# Nanobody substitutions against a gamma-glutamylcyclotransferase family protein

The target is a gamma-glutamylcyclotransferase family protein from Cyanophyceae.

Target sequence: MQPTTVVFVYGSLLRGGQYHSLLQGAEFLGTDSLNHIDLYSLGPYPMAVRGRNRLYGECYRIPLSLLPRLDELEDHPRVYERQWVQLDSGTFAWVYLGRPEQVQGCSLIPSGRWLVRDQSGA

Starting nanobody, numbered sequentially along the chain: QVQLQESGGGLVQAGGSLRLSCTTSGFTSDIIFVSWFRQAPGEEREFVGRINVLLGTTRYADSVKGRFTISRDNAKNTFYLQMNSLKTEDTAVYYCAALNTLGITTYWGQGTQVTVSS

Predicted structure:
Amino acid sequence: MQPTTVVFVYGSLLRGGQYHSLLQGAEFLGTDSLNHIDLYSLGPYPMAVRGRNRLYGECYRIPLSLLPRLDELEDHPRVYERQWVQLDSGTFAWVYLGRPEQVQGCSLIPSGRWLVRDQSGA
Amino acid sequence: QVQLQESGGGLVQAGGSLRLSCTTSGFTSDIIFVSWFRQAPGEEREFVGRINVLLGTTRYADSVKGRFTISRDNAKNTFYLQMNSLKTEDTAVYYCAALNTLGITTYWGQGTQVTVSS
């Protein structure tokens, strides 16, 4: 028996993102959104925190054994805290969120969408 | 071709400090950690510490925590290991290594000798 869980990703793990290969072999479940979340740019990566807007991203079913690898990438719990949330679709998923003090002085991304560079789509 | 080259090793008295450098080139975007390892004669290679390439956060082995610090200079494609309060048991060949996101591929430097005399 290989247990699984669901993650909602919105940054470097998105399709086309720098670290998407960590999700290689995971089942893509579709796009989704999470209400009451503000997305900020920290330069090379984003941070989502509790707020007023809507965060958009992608859902994946992953082996539970991959979760510690994602925790290492996100330096959980020191930088991002992994939280179990119900997405707008009703799907439950893990999401990596920061704290409001970590985004002071950073630029809000009002769209709630982290734009991953796509060379073919310019 | 990912390449790493250590430098800065040498002879230092106990209680002293030394900074090692790991100059990198050819990094692919999927490199997640740069790590330092060390190997004393007759011993297995042991983990010293690592830096998350994206976030810049660090983790250390208990034996060096509080004495060693990893940092980077993006402009020079260089990672540093600052070693303070050195002990004779820190004597080893020090290696830097890069790991990709899959954790399958590790790229190694050639190593630099650190000798701590009493």
């Amino acid at each position: 028996m290989q247990p699984t869980t669901v993650v909602f990703v919105y940054g470097s793990l998105l399709r086309g993102g720098q670290y998407h290969s960590l999700l290689q072999g995971a089942e893509f479940l579709g796009t989704d959104s999470l209400n009451h979340i503000d997305l900020y740019s920290l330069g090379p990566y984003p941070m989502a925190v509790r707020g007023r807007n809507r965060l958009y991203g992608e859902c994946y079913r992953i082996p539970l054994s991959l979760l510690p690898r994602l925790d290492e990438l996100e330096d959980h719990p020191r930088v991002y805290e992994r939280q179990w949330v119900q997405l707008d679709s009703g799907t439950f998923a893990w999401v990596y969120l920061g704290r409001p003090e970590q985004v002071q002085g950073c630029s809000l991304i009002p769209s709630g969408r982290w734009l991953v560079r796509d060379q073919s789509g310019a | 071709q990912v390449q790493l080259q250590e430098s800065g090793g040498g002879l230092v008295q106990a209680g002293g400090s030394l900074r090692l450098s790991c100059t990198t080139s050819g990094f692919t975007s999927d490199i997640i950690f740069v790590s330092w390892f060390r190997q004393a004669p007759g011993e297995e290679r042991e983990f010293v510490g690592r830096i998350n390439v994206l976030l810049g956060t660090t983790r250390y082995a208990d034996s060096v925590k509080g004495r060693f610090t990893i940092s980077r200079d993006n402009a020079k494609n260089t990672f540093y290991l600052q070693m303070n309060s050195l002990k004779t048991e820190d004597t080893a060949v020090y290696y830097c290594a890069a790991l990709n996101t899959l954790g399958i591929t590790t790229y190694w430097g050639q190593g630099t000798q650190v000798t701590v005399s009493s």

All structures and outcomes here are computed predictions, and none has been measured in a laboratory.

## Round 1: D30A+L54D

Q: Binder D30 in CDR1 grazes target Q18, Y19 and S21, while binder L54 in CDR2 rests against target Y19 and Y45. What does D30A+L54D do?

A: By the model, the variant is far less likely to bind, and no reliable complex emerges. Placing a charged aspartate against aromatic rings is probably costly, though D30A may contribute.

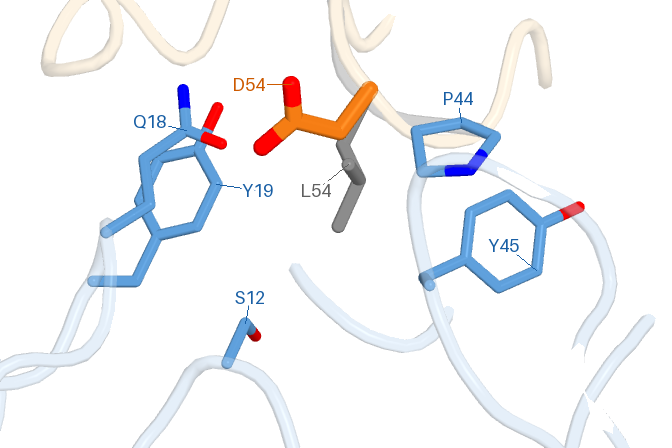
L54D on the parent's pose, with the old side chain gray, the new one orange and target residues, including Y19 and Y45, blue. The close-ups each come from a single predicted structure, whose polar contacts are dashed; the text follows the consensus of the predictions, so the two can differ.

## Round 2: S29L+T57E

Q: Binder S29 touches target Q18 and makes a backbone hydrogen bond to it, and binder T57 hydrogen-bonds to target D75. How does S29L+T57E fare?

A: Predicted binding becomes much less likely, and the nanobody's placement is uncertain. Glutamate would bring negative charge beside target D75, so repulsion is a plausible cause.

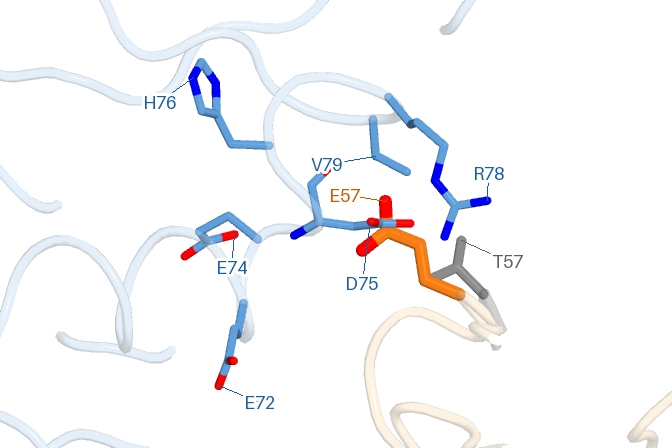
T57E on the parent's pose, near target E74, D75 and R78.

## Round 3: F33I+N52G

Q: Binder F33 lies against target E72, and binder N52 hydrogen-bonds to the backbone of target E72 and L73, in a helix. What follows from F33I+N52G?

A: The model finds this variant far less likely to bind and cannot place it with confidence. Glycine has no amide side chain and isoleucine no broad ring, so either could loosen the hold on the helix.

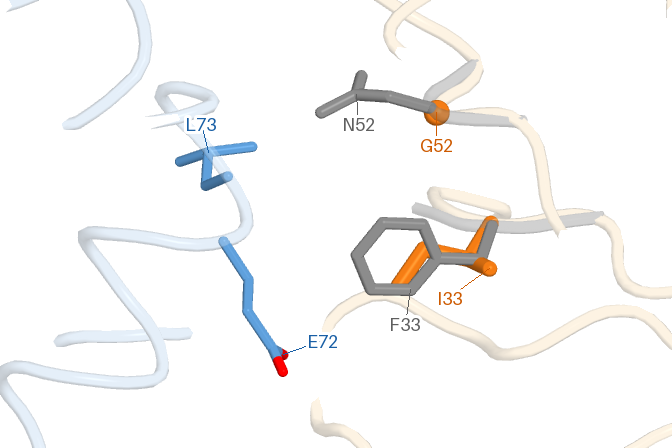
F33I+N52G on the parent's pose, beside target E72 and L73.

## Round 4: V53I+L102R

Q: Binder V53 only brushes target Y19, and binder L102 in CDR3 lightly meets target S21, Q24 and R69. What happens with V53I+L102R?

A: Binding is far less likely in the prediction, which offers no dependable geometry. The slight original contacts explain little, although the new arginine might be repelled by target R69.

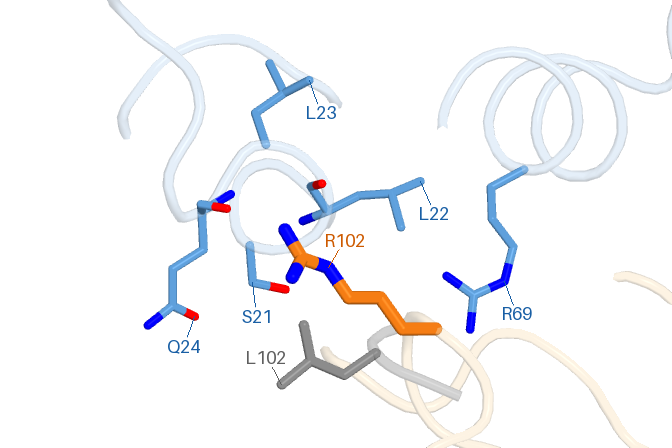
L102R on the parent's pose, near target S21, Q24 and R69.

## Round 5: N52R+L55P

Q: Binder N52 bonds to the target backbone at E72 and L73, and binder L55 leans on target Y45 and E74. What is the effect of N52R+L55P?

A: The variant is much less likely to bind, by the model, and lacks a convincing pose. Arginine may be too long for the asparagine's place, and proline may distort CDR2.

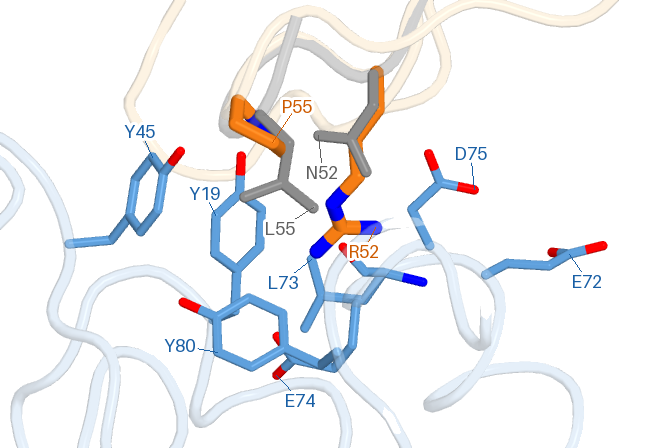
N52R+L55P on the parent's pose, with target Y45, E72, L73 and E74.

## Round 6: I32A+L102T

Q: Binder I32 sits against target Y19, while binder L102 skims target S21, Q24 and R69. What does I32A+L102T do?

A: The model rates it more likely to bind, and it becomes the parent sequence. Binder A32 still meets target Y19, binder T102 makes a backbone hydrogen bond to target R69, and binder S29 eases away from target Q18. Smaller side chains may let the loops settle better, but neither substitution is tested alone.

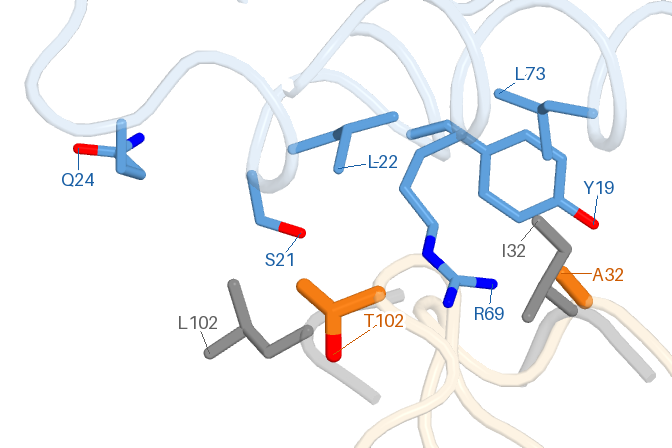
I32A+L102T with target Y19, S21, L22 and R69.

## Round 7: F33A+V53F

Q: Binder F33 covers target E72, and binder V53 has only a glancing contact with target Y19. How does F33A+V53F compare with the parent sequence?

A: It is predicted to be far less likely to bind, with no trustworthy arrangement of the chains. Alanine probably leaves a gap over target E72, while a ring at binder position 53 could crowd its neighbours.

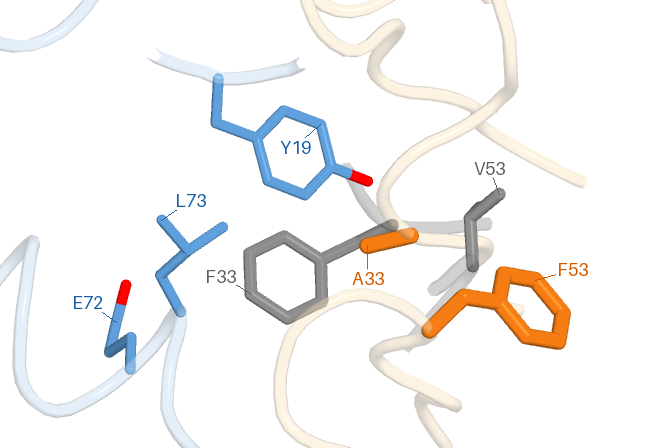
F33A+V53F on the parent's pose, near target Y19, E72 and L73.

## Round 8: S29Y+N52K

Q: Binder S29 now just grazes target Q18 and Y19, and binder N52 hydrogen-bonds to the backbone of target L73. What comes of S29Y+N52K?

A: The modelled likelihood of binding falls sharply, and the pose is unresolved. Although acidic target residues lie nearby, a long lysine probably cannot reproduce the short asparagine's bond to the backbone.

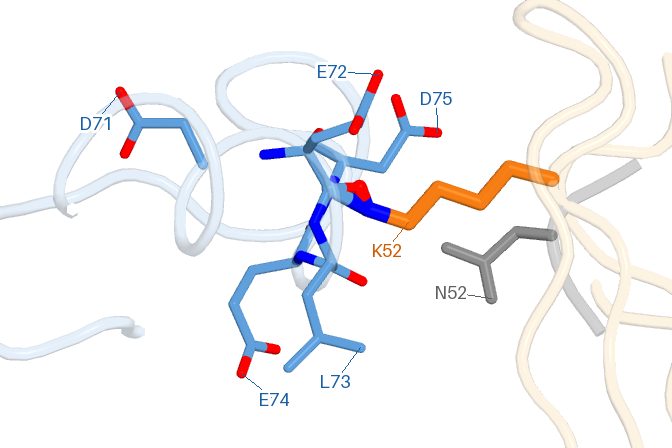
N52K beside target E72, L73, E74 and D75.

## Round 9: N52R+N100E

Q: Binder N52 bonds to the main chain of target L73, whereas binder N100 has no lasting target contact. What about N52R+N100E?

A: This pair is far less likely to bind, by the model, which settles on no clear complex. Arginine at binder position 52 has now fared badly with different partners, suggesting that fit matters more there than positive charge.

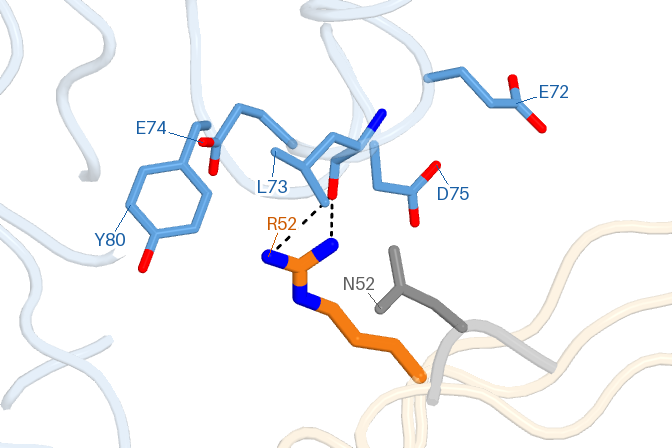
N52R near target E72, L73, D75 and Y80.

## Round 10: S29F+L55F

Q: Binder S29 lightly touches target Q18 and Y19, and binder L55 nestles against target Y45, E74, V79 and Y80. What does S29F+L55F do?

A: By the model, it is about as likely to bind, so the parent sequence stays. Binder F29 rests on target Q18 with a backbone hydrogen bond, and binder F55 keeps the leucine's contacts and adds target D75. Binder T102 also bonds to target S21, and binder I104 meets target R69. Both sites seem to tolerate a ring, yet the extra contacts bring no predicted advantage.

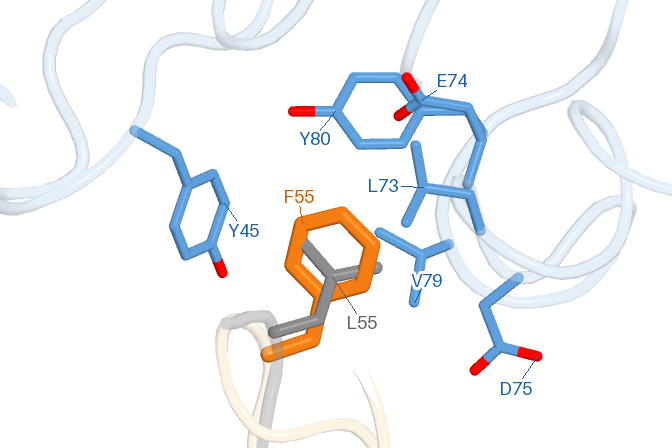
L55F among target Y45, E74, D75, V79 and Y80.

## Round 11: T58L+T101S

Q: Binder T58 makes a backbone hydrogen bond to target R78, and binder T101 presses against target Y19 and L22. How does T58L+T101S fare?

A: The model makes binding much less likely and gives no reliable pose. Serine lacks threonine's methyl group, which may weaken the nonpolar contact, and leucine could disturb the backbone facing target R78.

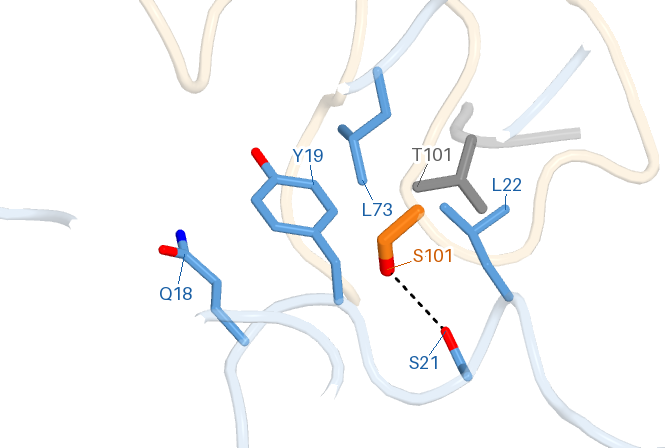
T101S near target Y19, S21, L22 and L73.

## Round 12: T57S+T102L

Q: Binder T57 hydrogen-bonds to target D75, and binder T102 has a backbone hydrogen bond to target R69. What follows from T57S+T102L?

A: Binding is more likely, by the model, and both substitutions carry forward. Both bonds persist, and the restored binder L102 now lies against target L22 and R69. That added nonpolar contact may help, as may the smaller serine. The result also hints that I32A drove the gain in round 6.

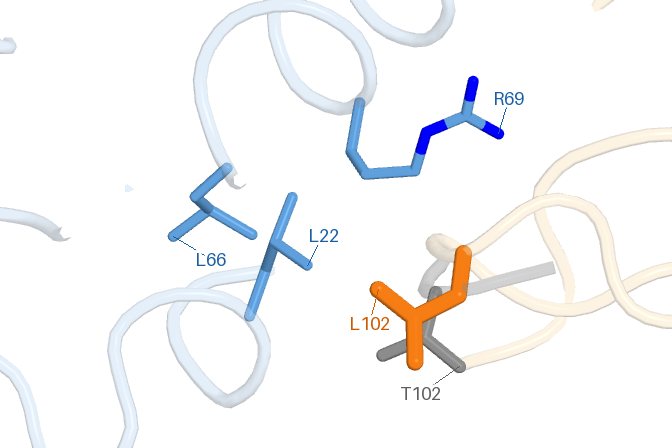
T102L with target L22, L66 and R69.

## Round 13: L99E+T101V

Q: Binder L99 makes no consistent target contact, and binder T101 sits against target Y19 and L22. What happens with L99E+T101V?

A: The variant is far more likely to bind in the prediction and becomes the parent sequence. Binder E99 forms a salt bridge with target R69. Binder V101 touches target Y19, L22 and L73 and makes a backbone hydrogen bond to target R69, which binder L102 lets go. Elsewhere, binder S29 and L54 engage target Q18, and binder R50 fits more closely against target E72.

Glutamate complements the arginine's charge, while valine swaps threonine's hydroxyl for a methyl in a nonpolar patch. Either or both could account for the gain.

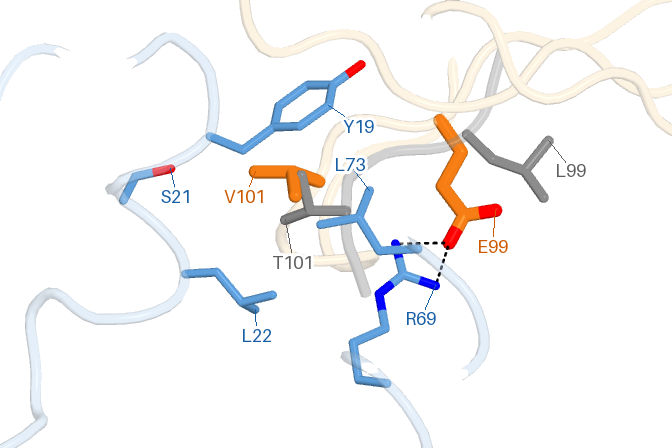
L99E+T101V with target Y19, L22, R69 and L73.

## Round 14: L55D+V101A

Q: Binder L55 contacts target Y45, E74, V79 and Y80, and binder V101 fills the patch at target Y19, L22 and L73. What is the effect of L55D+V101A?

A: The computed chance of binding drops steeply, leaving no credible pose. Aspartate would put negative charge beside target E74 and nonpolar side chains, and alanine probably underfills the valine's site.

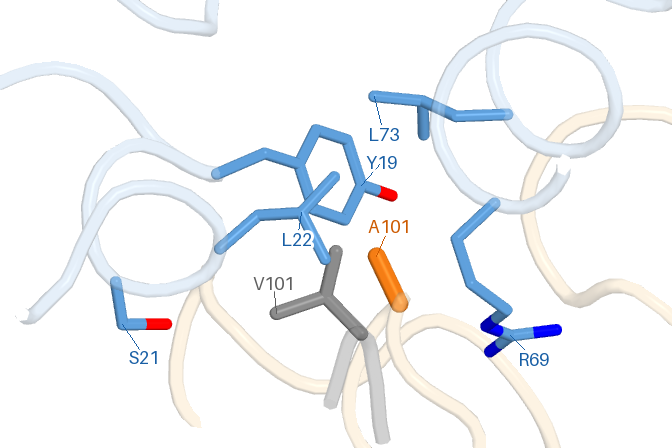
V101A near target Y19, L22, R69 and L73.

## Round 15: D30V+T58Y

Q: Binder D30 brushes target Q18 and Y19, and binder T58 holds target R78 through a backbone hydrogen bond. What does D30V+T58Y do?

A: It is far less likely to bind, by the model. The nanobody shifts: its V30 has no stable contact, its Y58 only grazes target R78, and its L54 leaves target Q18 and P44. The lost backbone bond may matter, but either substitution could cause the movement.

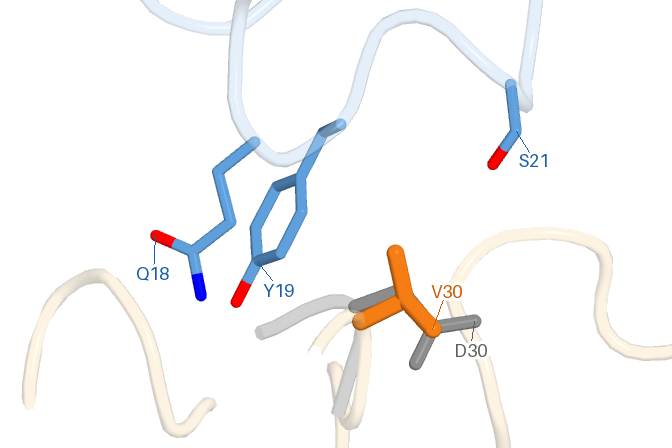
D30V beside target Q18, Y19 and S21.

## Round 16: E99L+V101S

Q: Binder E99 pairs with target R69, and binder V101 bonds to that arginine while resting on target Y19, L22 and L73. How does E99L+V101S compare?

A: The model judges it less likely to bind. The salt bridge disappears, and binder S101 scarcely reaches the nonpolar patch. Backbone bonding to target R69 passes from binder positions 100 and 101 to L102, and binder L54 loses target Q18. Lost charge pairing and a smaller, polar side chain are both plausible causes.

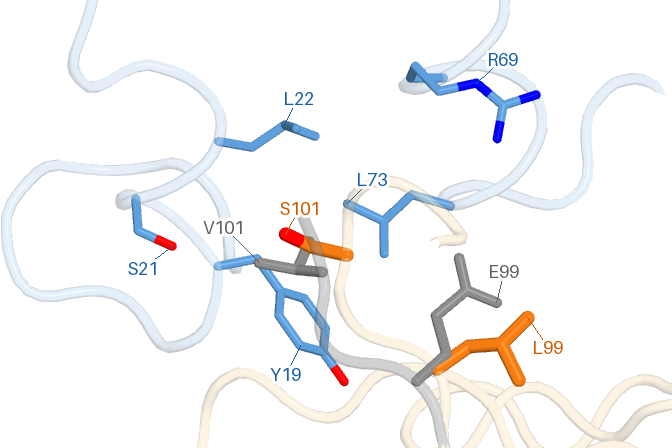
E99L+V101S with target Y19, L22, R69 and L73.

## Round 17: F33R+R50F

Q: Binder F33 and R50 both lie against target E72, with the arginine forming a salt bridge. What comes of exchanging them in F33R+R50F?

A: Predicted binding is much less likely, and no well-defined complex appears. The ring and the positive charge apparently need their original positions to hold the glutamate.

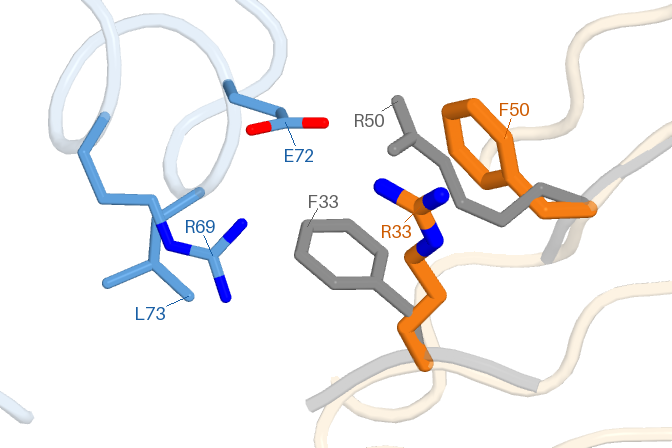
F33R+R50F on the parent's pose, near target R69, E72 and L73.

## Round 18: N52F+T58W

Q: Binder N52 hydrogen-bonds to the backbone of target L73, and binder T58 has a backbone bond to target R78. How does N52F+T58W fare?

A: By the model, binding is far less likely. Binder W58 keeps the bond to target R78, but binder F52 lies against target D75 without the asparagine's bond. Binder S29 and I31 lose their backbone bonds to target Q18 and Y19, and binder R50 sits less snugly on target E72. N52F is the likelier cause, though it is not isolated.

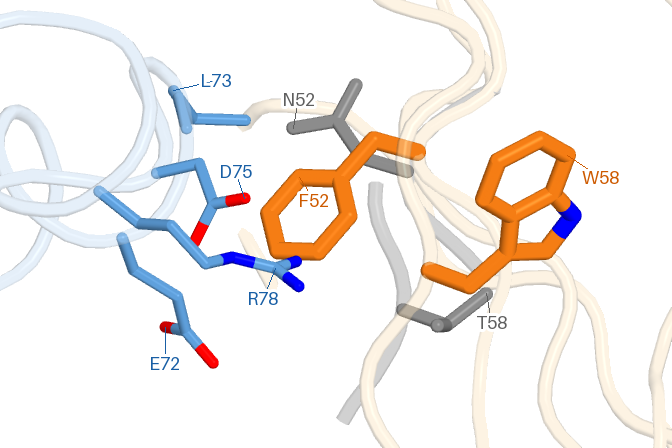
N52F+T58W with target E72, L73, D75 and R78.

## The resulting design and what the target wants

The best design comes from round 13 and differs from the start by I32A+T57S+L99E+T101V. The model rates it far more likely to bind than the start and is confident of its interface.

Final sequence: QVQLQESGGGLVQAGGSLRLSCTTSGFTSDIAFVSWFRQAPGEEREFVGRINVLLGSTRYADSVKGRFTISRDNAKNTFYLQMNSLKTEDTAVYYCAAENVLGITTYWGQGTQVTVSS

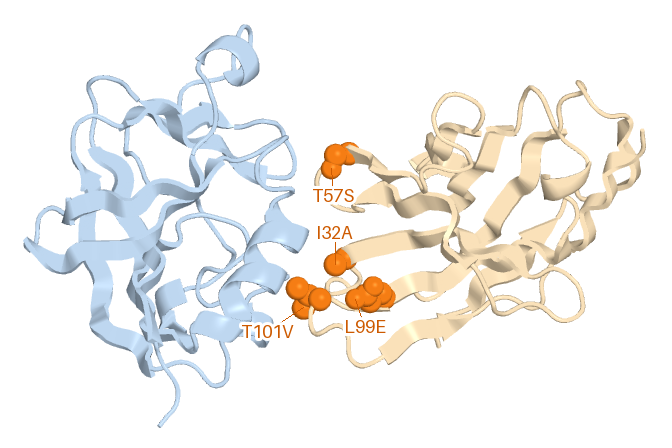
The final complex, with the target pale blue, the binder pale orange and side chains that differ from the start as orange spheres.

Because substitutions come in pairs, preferences at single positions are inferences. In the binder's CDR3, the predictions favor an acid at 99 facing target R69, valine at 101 against target Y19, L22 and L73, and leucine at 102 beside target L22. In its CDR1, they favor backbone bonds to target Q18 and Y19, with a small alanine sufficing at 32.

Along the target's acidic stretch, they favor binder F33 and R50 on target E72, binder N52 bonded to the backbone of target L73, and a small hydroxyl side chain at binder 57, which joins binder R59 at target D75. Binder positions 54 and 55 suit nonpolar side chains around target Y45, with leucine or phenylalanine acceptable at 55.

The predictions disfavor binder variants that replace F33, R50 or N52, put acids at 54, 55 or 57, enlarge T58, shrink residue 101, or bring arginine to 102.